The starting design was a 65-residue minibinder whose first two helices lay against a mostly helical patch of its target, the HTH-type transcriptional repressor BepR from Planctomycetota. All structures and binding effects described here, however plausible, were computed rather than measured.

Target sequence: MSATTDKANERTTGRSERKQDRRRAILETAARLFAERGYSECDMERVSDALGIAKGTLYLYFPGKQELFLACVDWGMAEMERIVLEAAQSDPCPLRGIARSIRAYLEFFDQNPHCVELLIQERAMFRDRKRGAYFEHRDEMRIHFRQIYSALMERGTFRSDMPVERLLDTIGALLYGTMIFTNSIGRTISLDEQYVSLMNTAFGGLVTPEGREALAVVAPLS

Starting design: MSIEDLSPDSQEFLLEALHVLYRILSGSHSRDEIIDQIVEVVVEEGDDPVDPDEVREIAEEQLDQ

Predicted starting complex, target first:
Amino acid sequence: MSATTDKANERTTGRSERKQDRRRAILETAARLFAERGYSECDMERVSDALGIAKGTLYLYFPGKQELFLACVDWGMAEMERIVLEAAQSDPCPLRGIARSIRAYLEFFDQNPHCVELLIQERAMFRDRKRGAYFEHRDEMRIHFRQIYSALMERGTFRSDMPVERLLDTIGALLYGTMIFTNSIGRTISLDEQYVSLMNTAFGGLVTPEGREALAVVAPLS
Amino acid sequence: MSIEDLSPDSQEFLLEALHVLYRILSGSHSRDEIIDQIVEVVVEEGDDPVDPDEVREIAEEQLDQ
């Protein structure tokens, strides 16, 4: 391996990393500005000014405001997906994995309220599109959770008198509604209290008598 | 100074910046405004330190072709 070949590879890798760091910084700043000011009131110049970069540099990464905005929404939802799936996979016990993923979901939106705001703006501004970033990433997560729910149904921990898709739809709708509702009216109980309530009301209807003891362990009532 | 005096990586980057920015901005910005943006981008984002006046000269030559 020649010194010239090594130097060229190092420069190519370094440039790619700098581009990714810059792209991330742009997305972080733009997401907060869009959430704060609204899509209509935020332009490319405001984003570049907040970053202290040339407007041309911003255009090198994103050809326009719509592309930048949609990338911000997708970036937030990709991060939510990553965190939720990591939590689900962090415990070999399937029910503890679900419980950790539910807590991670609630915590993500609690710590990132701007992501909820962007989801609301996306829906309002781009109503003609069939899918938004939230549901695209939900569908990816659903593939994994279908396997977990099915295994718990086979073991007798979850009820098996209705299709797994219906259980997934019901839990998914409850999580979505919780995320929107909390953003709209604010939180009046702790994250832990919200987690315990959600687990016991939602999964209380999914568990069999055999599953109730396991549920009490992962989401103990006071 | 001509584009050939830049490193191969800097030549590639300058041409990329020129192509992208001219396409995006030509409907809304003057030629001089677009060149200003190209110069700023190349100085700001380029791998090698470069003289902005030299970058401008090269960018003007490239657009004239």
């Amino acid at each position: 391996m020649s010194a010239t070949t090594d130097k060229a590879n190092e420069r190519t890798t370094g440039r790619s990393e700098r581009k990714q760091d810059r792209r991330r910084a742009i997305l972080e700043t733009a997401a907060r500005l869009f959430a704060e000011r609204g899509y209509s009131e935020c332009d490319m110049e405001r984003v570049s000014d907040a970053l202290g970069i040339a407007k041309g540099t911003l255009y090198l990464y994103f050809p326009g405001k719509q592309e930048l905005f949609l990338a911000c929404v997708d970036w937030g939802m990709a991060e939510m997906e990553r965190i939720v799936l990591e939590a689900a996979q962090s415990d070999p016990c399937p029910l503890r994995g679900i419980a950790r993923s539910i807590r991670a979901y609630l915590e993500f939106f609690d710590q990132n309220p701007h992501c909820v705001e962007l989801l609301i703006q996306e829906r309002a501004m781009f109503r003609d599109r069939k899918r938004g970033a939230y549901f695209e990433h939900r569908d990816e997560m659903r593939i994994h959770f279908r396997q977990i729910y099915s295994a718990l149904m086979e073991r007798g921990t979850f009820r098996s008198d209705m299709p797994v898709e219906r259980l997934l739809d019901t839990i998914g709708a409850l999580l979505y509604g919780t995320m929107i509702f909390t953003n709209s009216i604010g939180r009046t109980i702790s994250l832990d209290e919200q987690y315990v309530s959600l687990m016991n009301t939602a999964f209380g209807g999914l568990v069999t008598p055999e599953g109730r003891e396991a549920l009490a362990v992962v989401a103990p009532l006071s | 100074m001509s584009i050939e005096d830049l490193s191969p990586d800097s030549q590639e980057f300058l041409l990329e910046a020129l192509h992208v920015l001219y396409r995006i901005l030509s409907g809304s910005h003057s030629r001089d405004e677009i060149i200003d943006q190209i110069v700023e981008v190349v100085v700001e984002e380029g791998d090698d330190p470069v003289d902005p006046d030299e970058v401008r000269e090269i960018a003007e030559e490239q657009l004239d072709q």

Binder helix 1 rested F13, V20, L21, I24 and L25 on target G56, Y59, L60 and P63, while helix 2 crossed the stretch from target I53 to L60. Binder D9, E16, E45 and D47 formed salt bridges with basic target residues.

## Round 1: D9I, L25I

All told, the D9I/L25I variant was predicted to bind far more weakly. Binder D9 had paired with target R11, and L25 had packed on target Y59. The variant could not be placed reliably; either the lost charge or the altered branching may have been responsible.

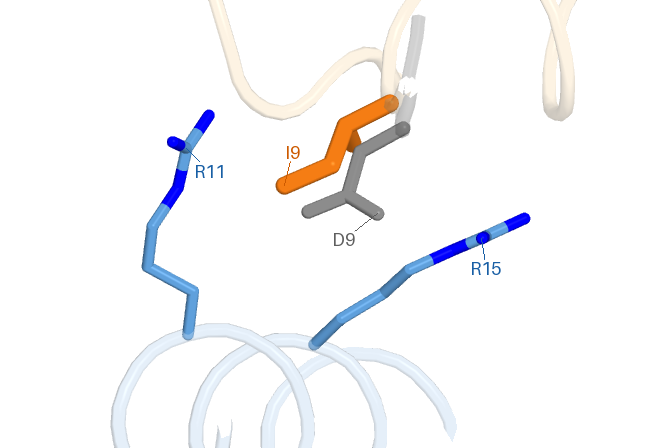
D9I near target R11 and R15, with the old side chain gray, the new one orange and target residues blue. Each close-up shows one of several predicted models, with close polar atoms joined by dashes; the text counts only contacts that most of the models share.

## Round 2: V41A

V41A, in helix 2, was a predicted improvement and became the running best. Valine had packed on target G56, T57 and L60, which alanine only grazed. Binder L21 gained contact with target L60, while E40 loosened from target A54. The smaller residue may have let neighbouring side chains settle more comfortably.

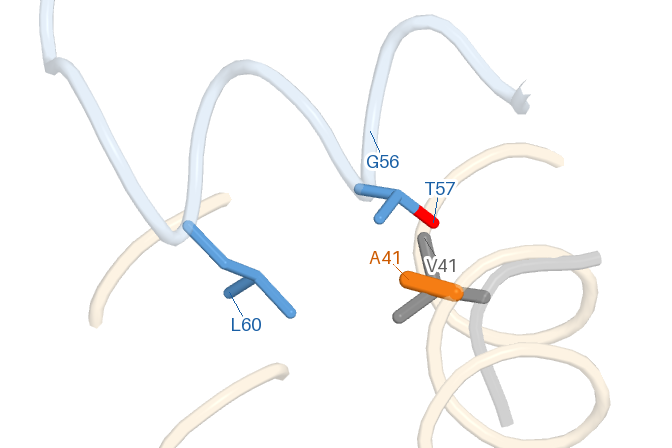
V41A beside target G56, T57 and L60.

## Round 3: E44P, E45Q, D47N, D48S

The E44P/E45Q/D47N/D48S variant was expected to bind far worse than the running best. Binder E44 had hydrogen-bonded to target A54 and T57, and the other three acids had paired with target R22, R15, R18 and R11. No dependable pose emerged, plausibly because neutral residues cannot form salt bridges and proline disrupts helices.

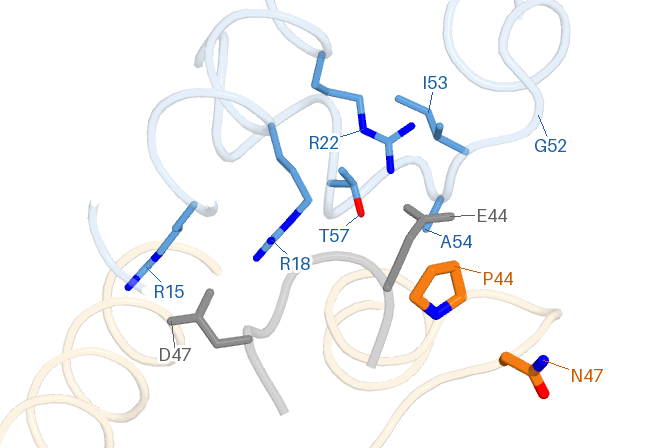
D47N and E44P overlaid on the earlier pose, near target R15, R18, A54 and T57.

## Round 4: E16V, A41Q, E44L, D47E

Per the model, E16V, A41Q, E44L and D47E together sharply lowered affinity, leaving the binder's placement uncertain. Leucine could not reproduce the side-chain hydrogen bonds of binder E44, and glutamine may have crowded target G56, T57 and L60.

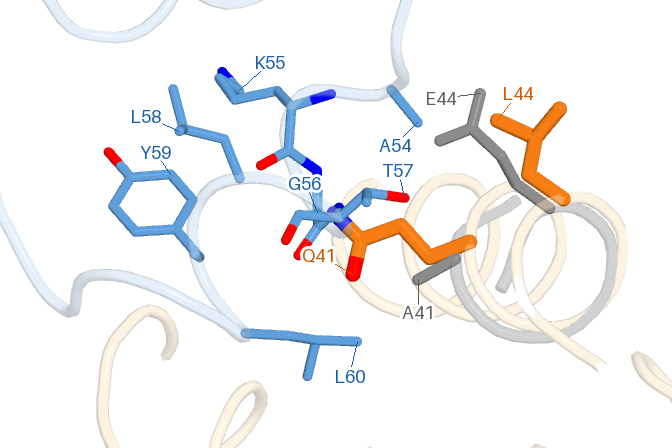
E44L and A41Q overlaid on the earlier pose, near target A54, G56, T57 and L60.

## Round 5: I24M, E45F, D47Q, D48Y

Predicted binding after I24M, E45F, D47Q and D48Y deteriorated greatly, with no credible complex. Binder I24 had touched target Y59 and P63, and all three acids had engaged target arginines. Because binder E44 was retained, the result suggested that it could not hold the interface alone.

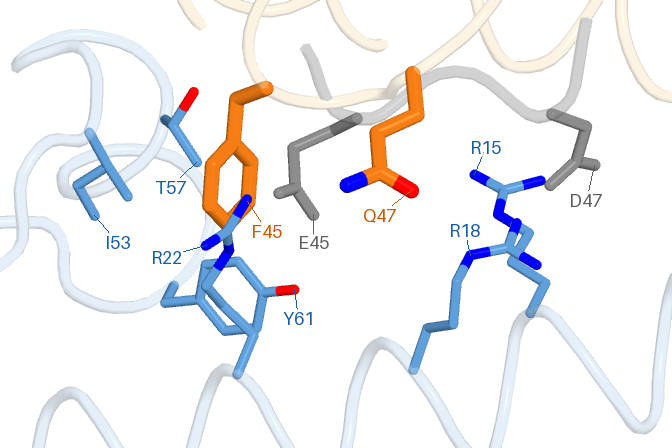
E45F and D47Q overlaid on the earlier pose, near target R15, R18, R22 and Y61.

## Round 6: E16D, L21V, I24L, E44D

All told, the E16D/L21V/I24L/E44D variant bound far more weakly in the model and had no settled position. Although each change was conservative, aspartate may have been too short to reach the backbone of target A54 and the neighbouring T57. Altered helix 1 packing on target Y59 could also have contributed.

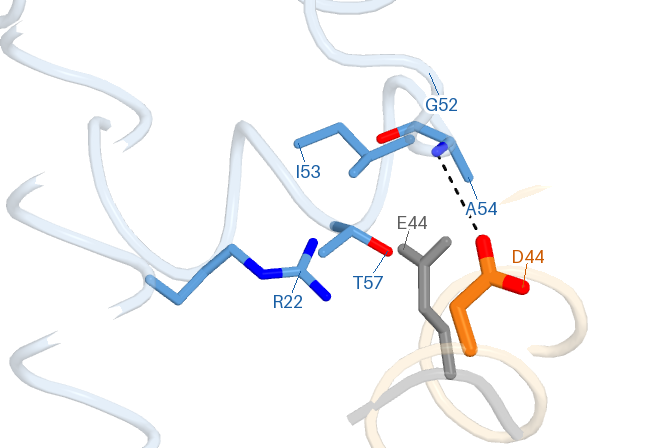
E44D beside target I53, A54 and T57.

## Round 7: E40K, E57A

E40K with E57A was a computed improvement, and both were carried forward. In helix 2, K40 packed on target A54, which glutamate had only brushed, and binder Q37 gained a hydrogen bond to the backbone of target K55. Binder position 57, in helix 3, made no lasting contact before or after. The contacts pointed to lysine, but neither change was tested alone.

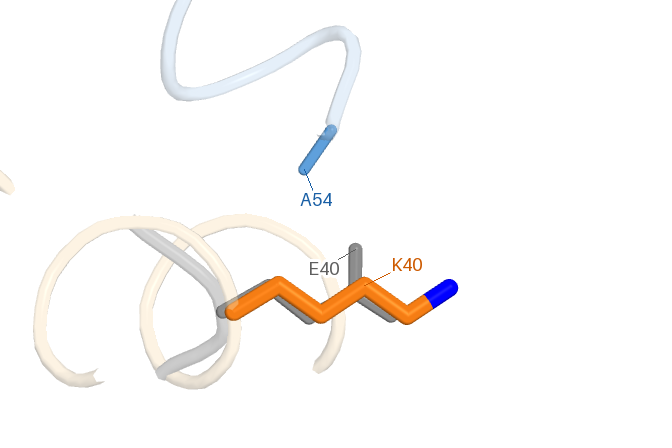
E40K beside target A54.

## Round 8: V20T, L21E, H29D, Q37L

The V20T/L21E/H29D/Q37L variant was predicted to bind far worse, without a reliable pose. Binder V20 and L21 had covered target L60, where polar replacements would probably be costly to bury. The changes also replaced binder H29 and Q37, both hydrogen-bond partners of target K55.

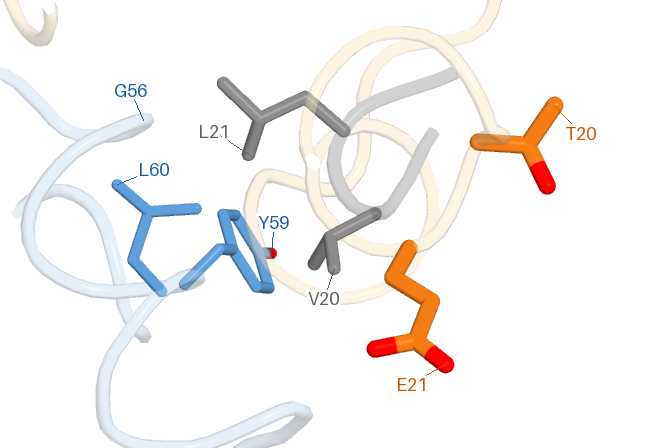
L21E and V20T overlaid on the earlier pose, near target G56, Y59 and L60.

## Round 9: A17D, L25V, K40E, E45K

Per the model, A17D, L25V, K40E and E45K greatly reduced affinity, and the new contacts could not be established. Binder E45 had paired with target R22, which lysine would probably repel. A17D also introduced charge where alanine had met the nonpolar target L60.

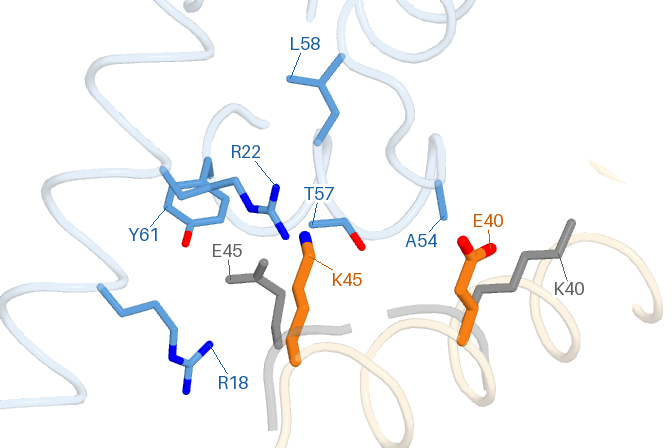
E45K and K40E overlaid on the earlier pose, near target R18, R22, A54 and Y61.

## Round 10: L25Y, K40L

L25Y with K40L was a large predicted setback. Binder L25 had rested on target Y59, and K40 on target A54. Tyrosine may have been too bulky, but without a trustworthy pose the contacts did not settle the cause.

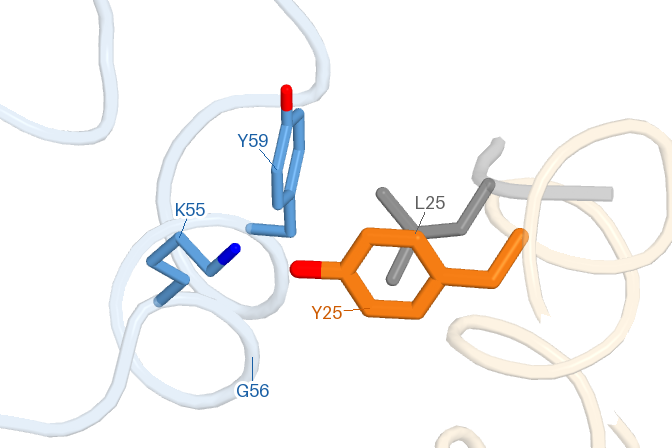
L25Y beside target K55, G56 and Y59.

## Round 11: H29Y, Q37W

All told, the H29Y/Q37W variant was expected to bind far more weakly, and its placement was unresolved. Binder H29, in a loop, had hydrogen-bonded to target K55, and Q37 to the backbone of target K55 and G56. Larger rings probably fitted these close polar contacts poorly.

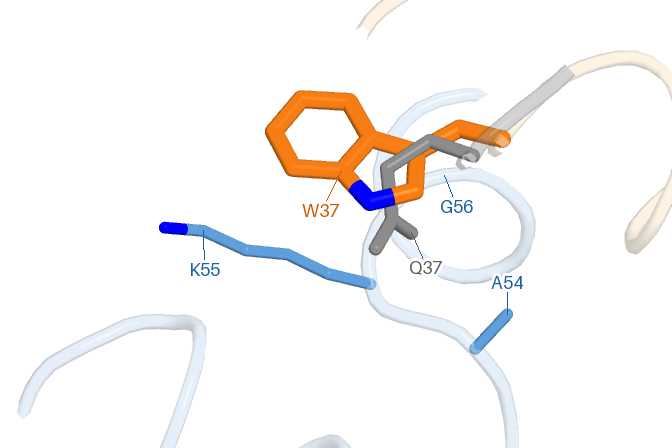
Q37W beside target A54, K55 and G56.

## Round 12: A41F

The A41F variant bound far worse in the model, with no convincing pose. Alanine had sat just against target G56, T57 and L60. Since glycine lets a helix approach closely, this single change suggested there was no room for a ring.

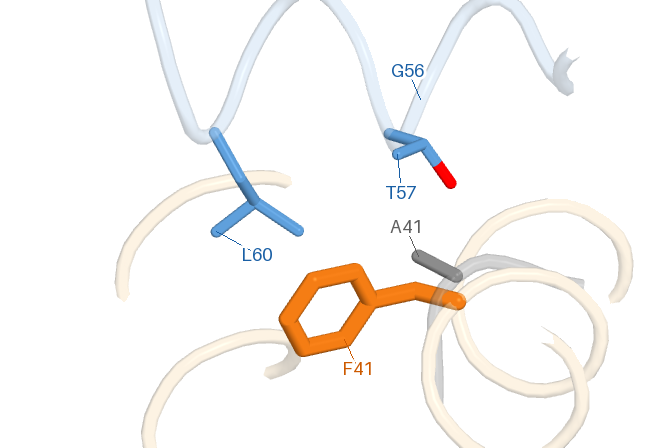
A41F beside target G56, T57 and L60.

## Round 13: F13T, L21E, L25F, E44K

Per the model, F13T, L21E, L25F and E44K lowered affinity steeply and left no well-defined complex. Binder F13 and L21, both contacts of target L60, became polar. Lysine also could not accept hydrogen bonds as binder E44 presumably had from target A54 and T57.

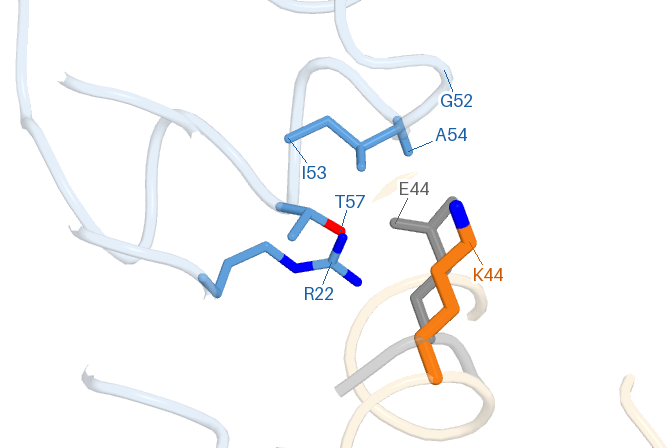
E44K overlaid on the earlier pose, near target R22, I53, A54 and T57.

## Round 14: K40E, A41V

Computed binding after the reversions K40E and A41V deteriorated greatly. Binder E40 still touched target A54, and V41 packed on target G56, T57 and L60. However, binder A17 and L21 lost target L60, and Q37 lost its bond to target K55. Valine may have propped the surfaces apart, consistent with round 2, although E40 could have shared responsibility.

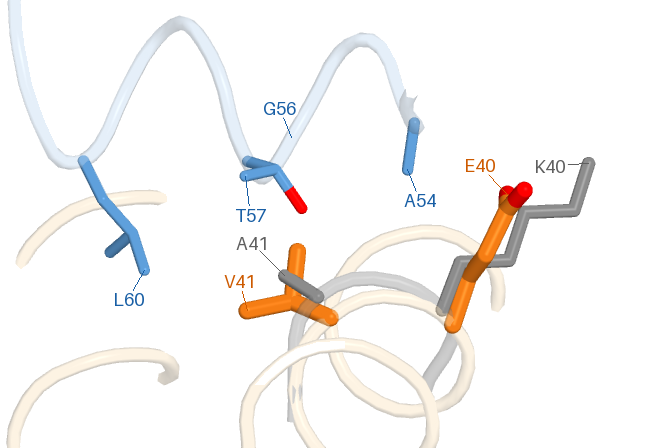
A41V and K40E beside target A54, G56, T57 and L60.

## Round 15: F13L, L21V, I24A, I38V

All told, the F13L/L21V/I24A/I38V variant was predicted to bind more strongly and became the running best. Binder L13 kept target L60, V21 kept target G56 but lost L60, and A24 kept target Y59 but lost P63. Binder position 38 remained without steady contact.

Elsewhere, binder E16, V20 and A41 gained packing on target L60, Y59 and G56, respectively, while binder A17 and Q37 lost theirs. Smaller side chains may have let the helices reseat, though no single change could be credited.

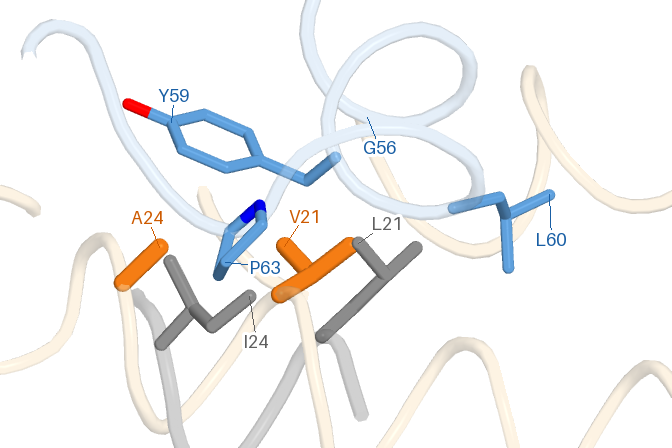
L21V and I24A beside target G56, Y59, L60 and P63.

## Round 16: E16Y, A24V, E44F, D47W

Combining E16Y, A24V, E44F and D47W was a large predicted setback, and the binder could not be positioned with confidence. It lost the carboxylates that had engaged target A54, T57, R15 and R18, and added bulk may have crowded target Y59 and L60.

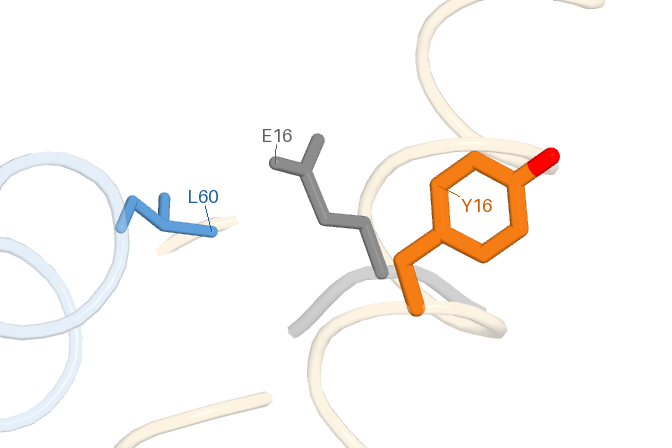
E16Y overlaid on the earlier pose, near target L60.

## The final design and the target's preferences

The best design came from round 15 and carried F13L, L21V, I24A, I38V, E40K, V41A and E57A. It was predicted to bind far better than the start, with a confidently modelled interface.

Final design: MSIEDLSPDSQELLLEALHVVYRALSGSHSRDEIIDQVVKAVVEEGDDPVDPDEVRAIAEEQLDQ

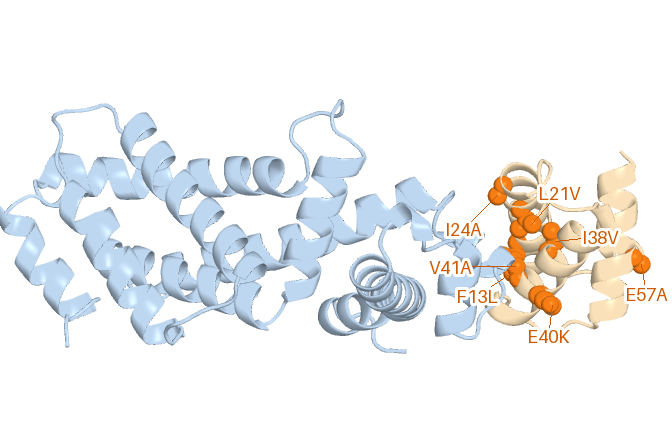
The final complex, with the target pale blue, the binder pale orange and side chains that differ from the start as orange spheres.

The predictions favored compact nonpolar residues at binder positions 13, 20, 21, 24 and 25 over target G56, Y59 and L60, with alanine at binder position 41, the best-isolated preference. They also favored binder H29 and Q37 hydrogen-bonding around target K55, K40 against target A54, and E44 bonding to target A54 and T57. Acids at binder positions 45 and 47 complemented target R22, R15 and R18, joined by binder D9, which finally paired with target R15.

The predictions disfavored bulk at binder position 41 and, on evidence from combined changes only, charge within the nonpolar patch, large rings at positions 25, 29 and 37, and replacement of E44, E45 or D47.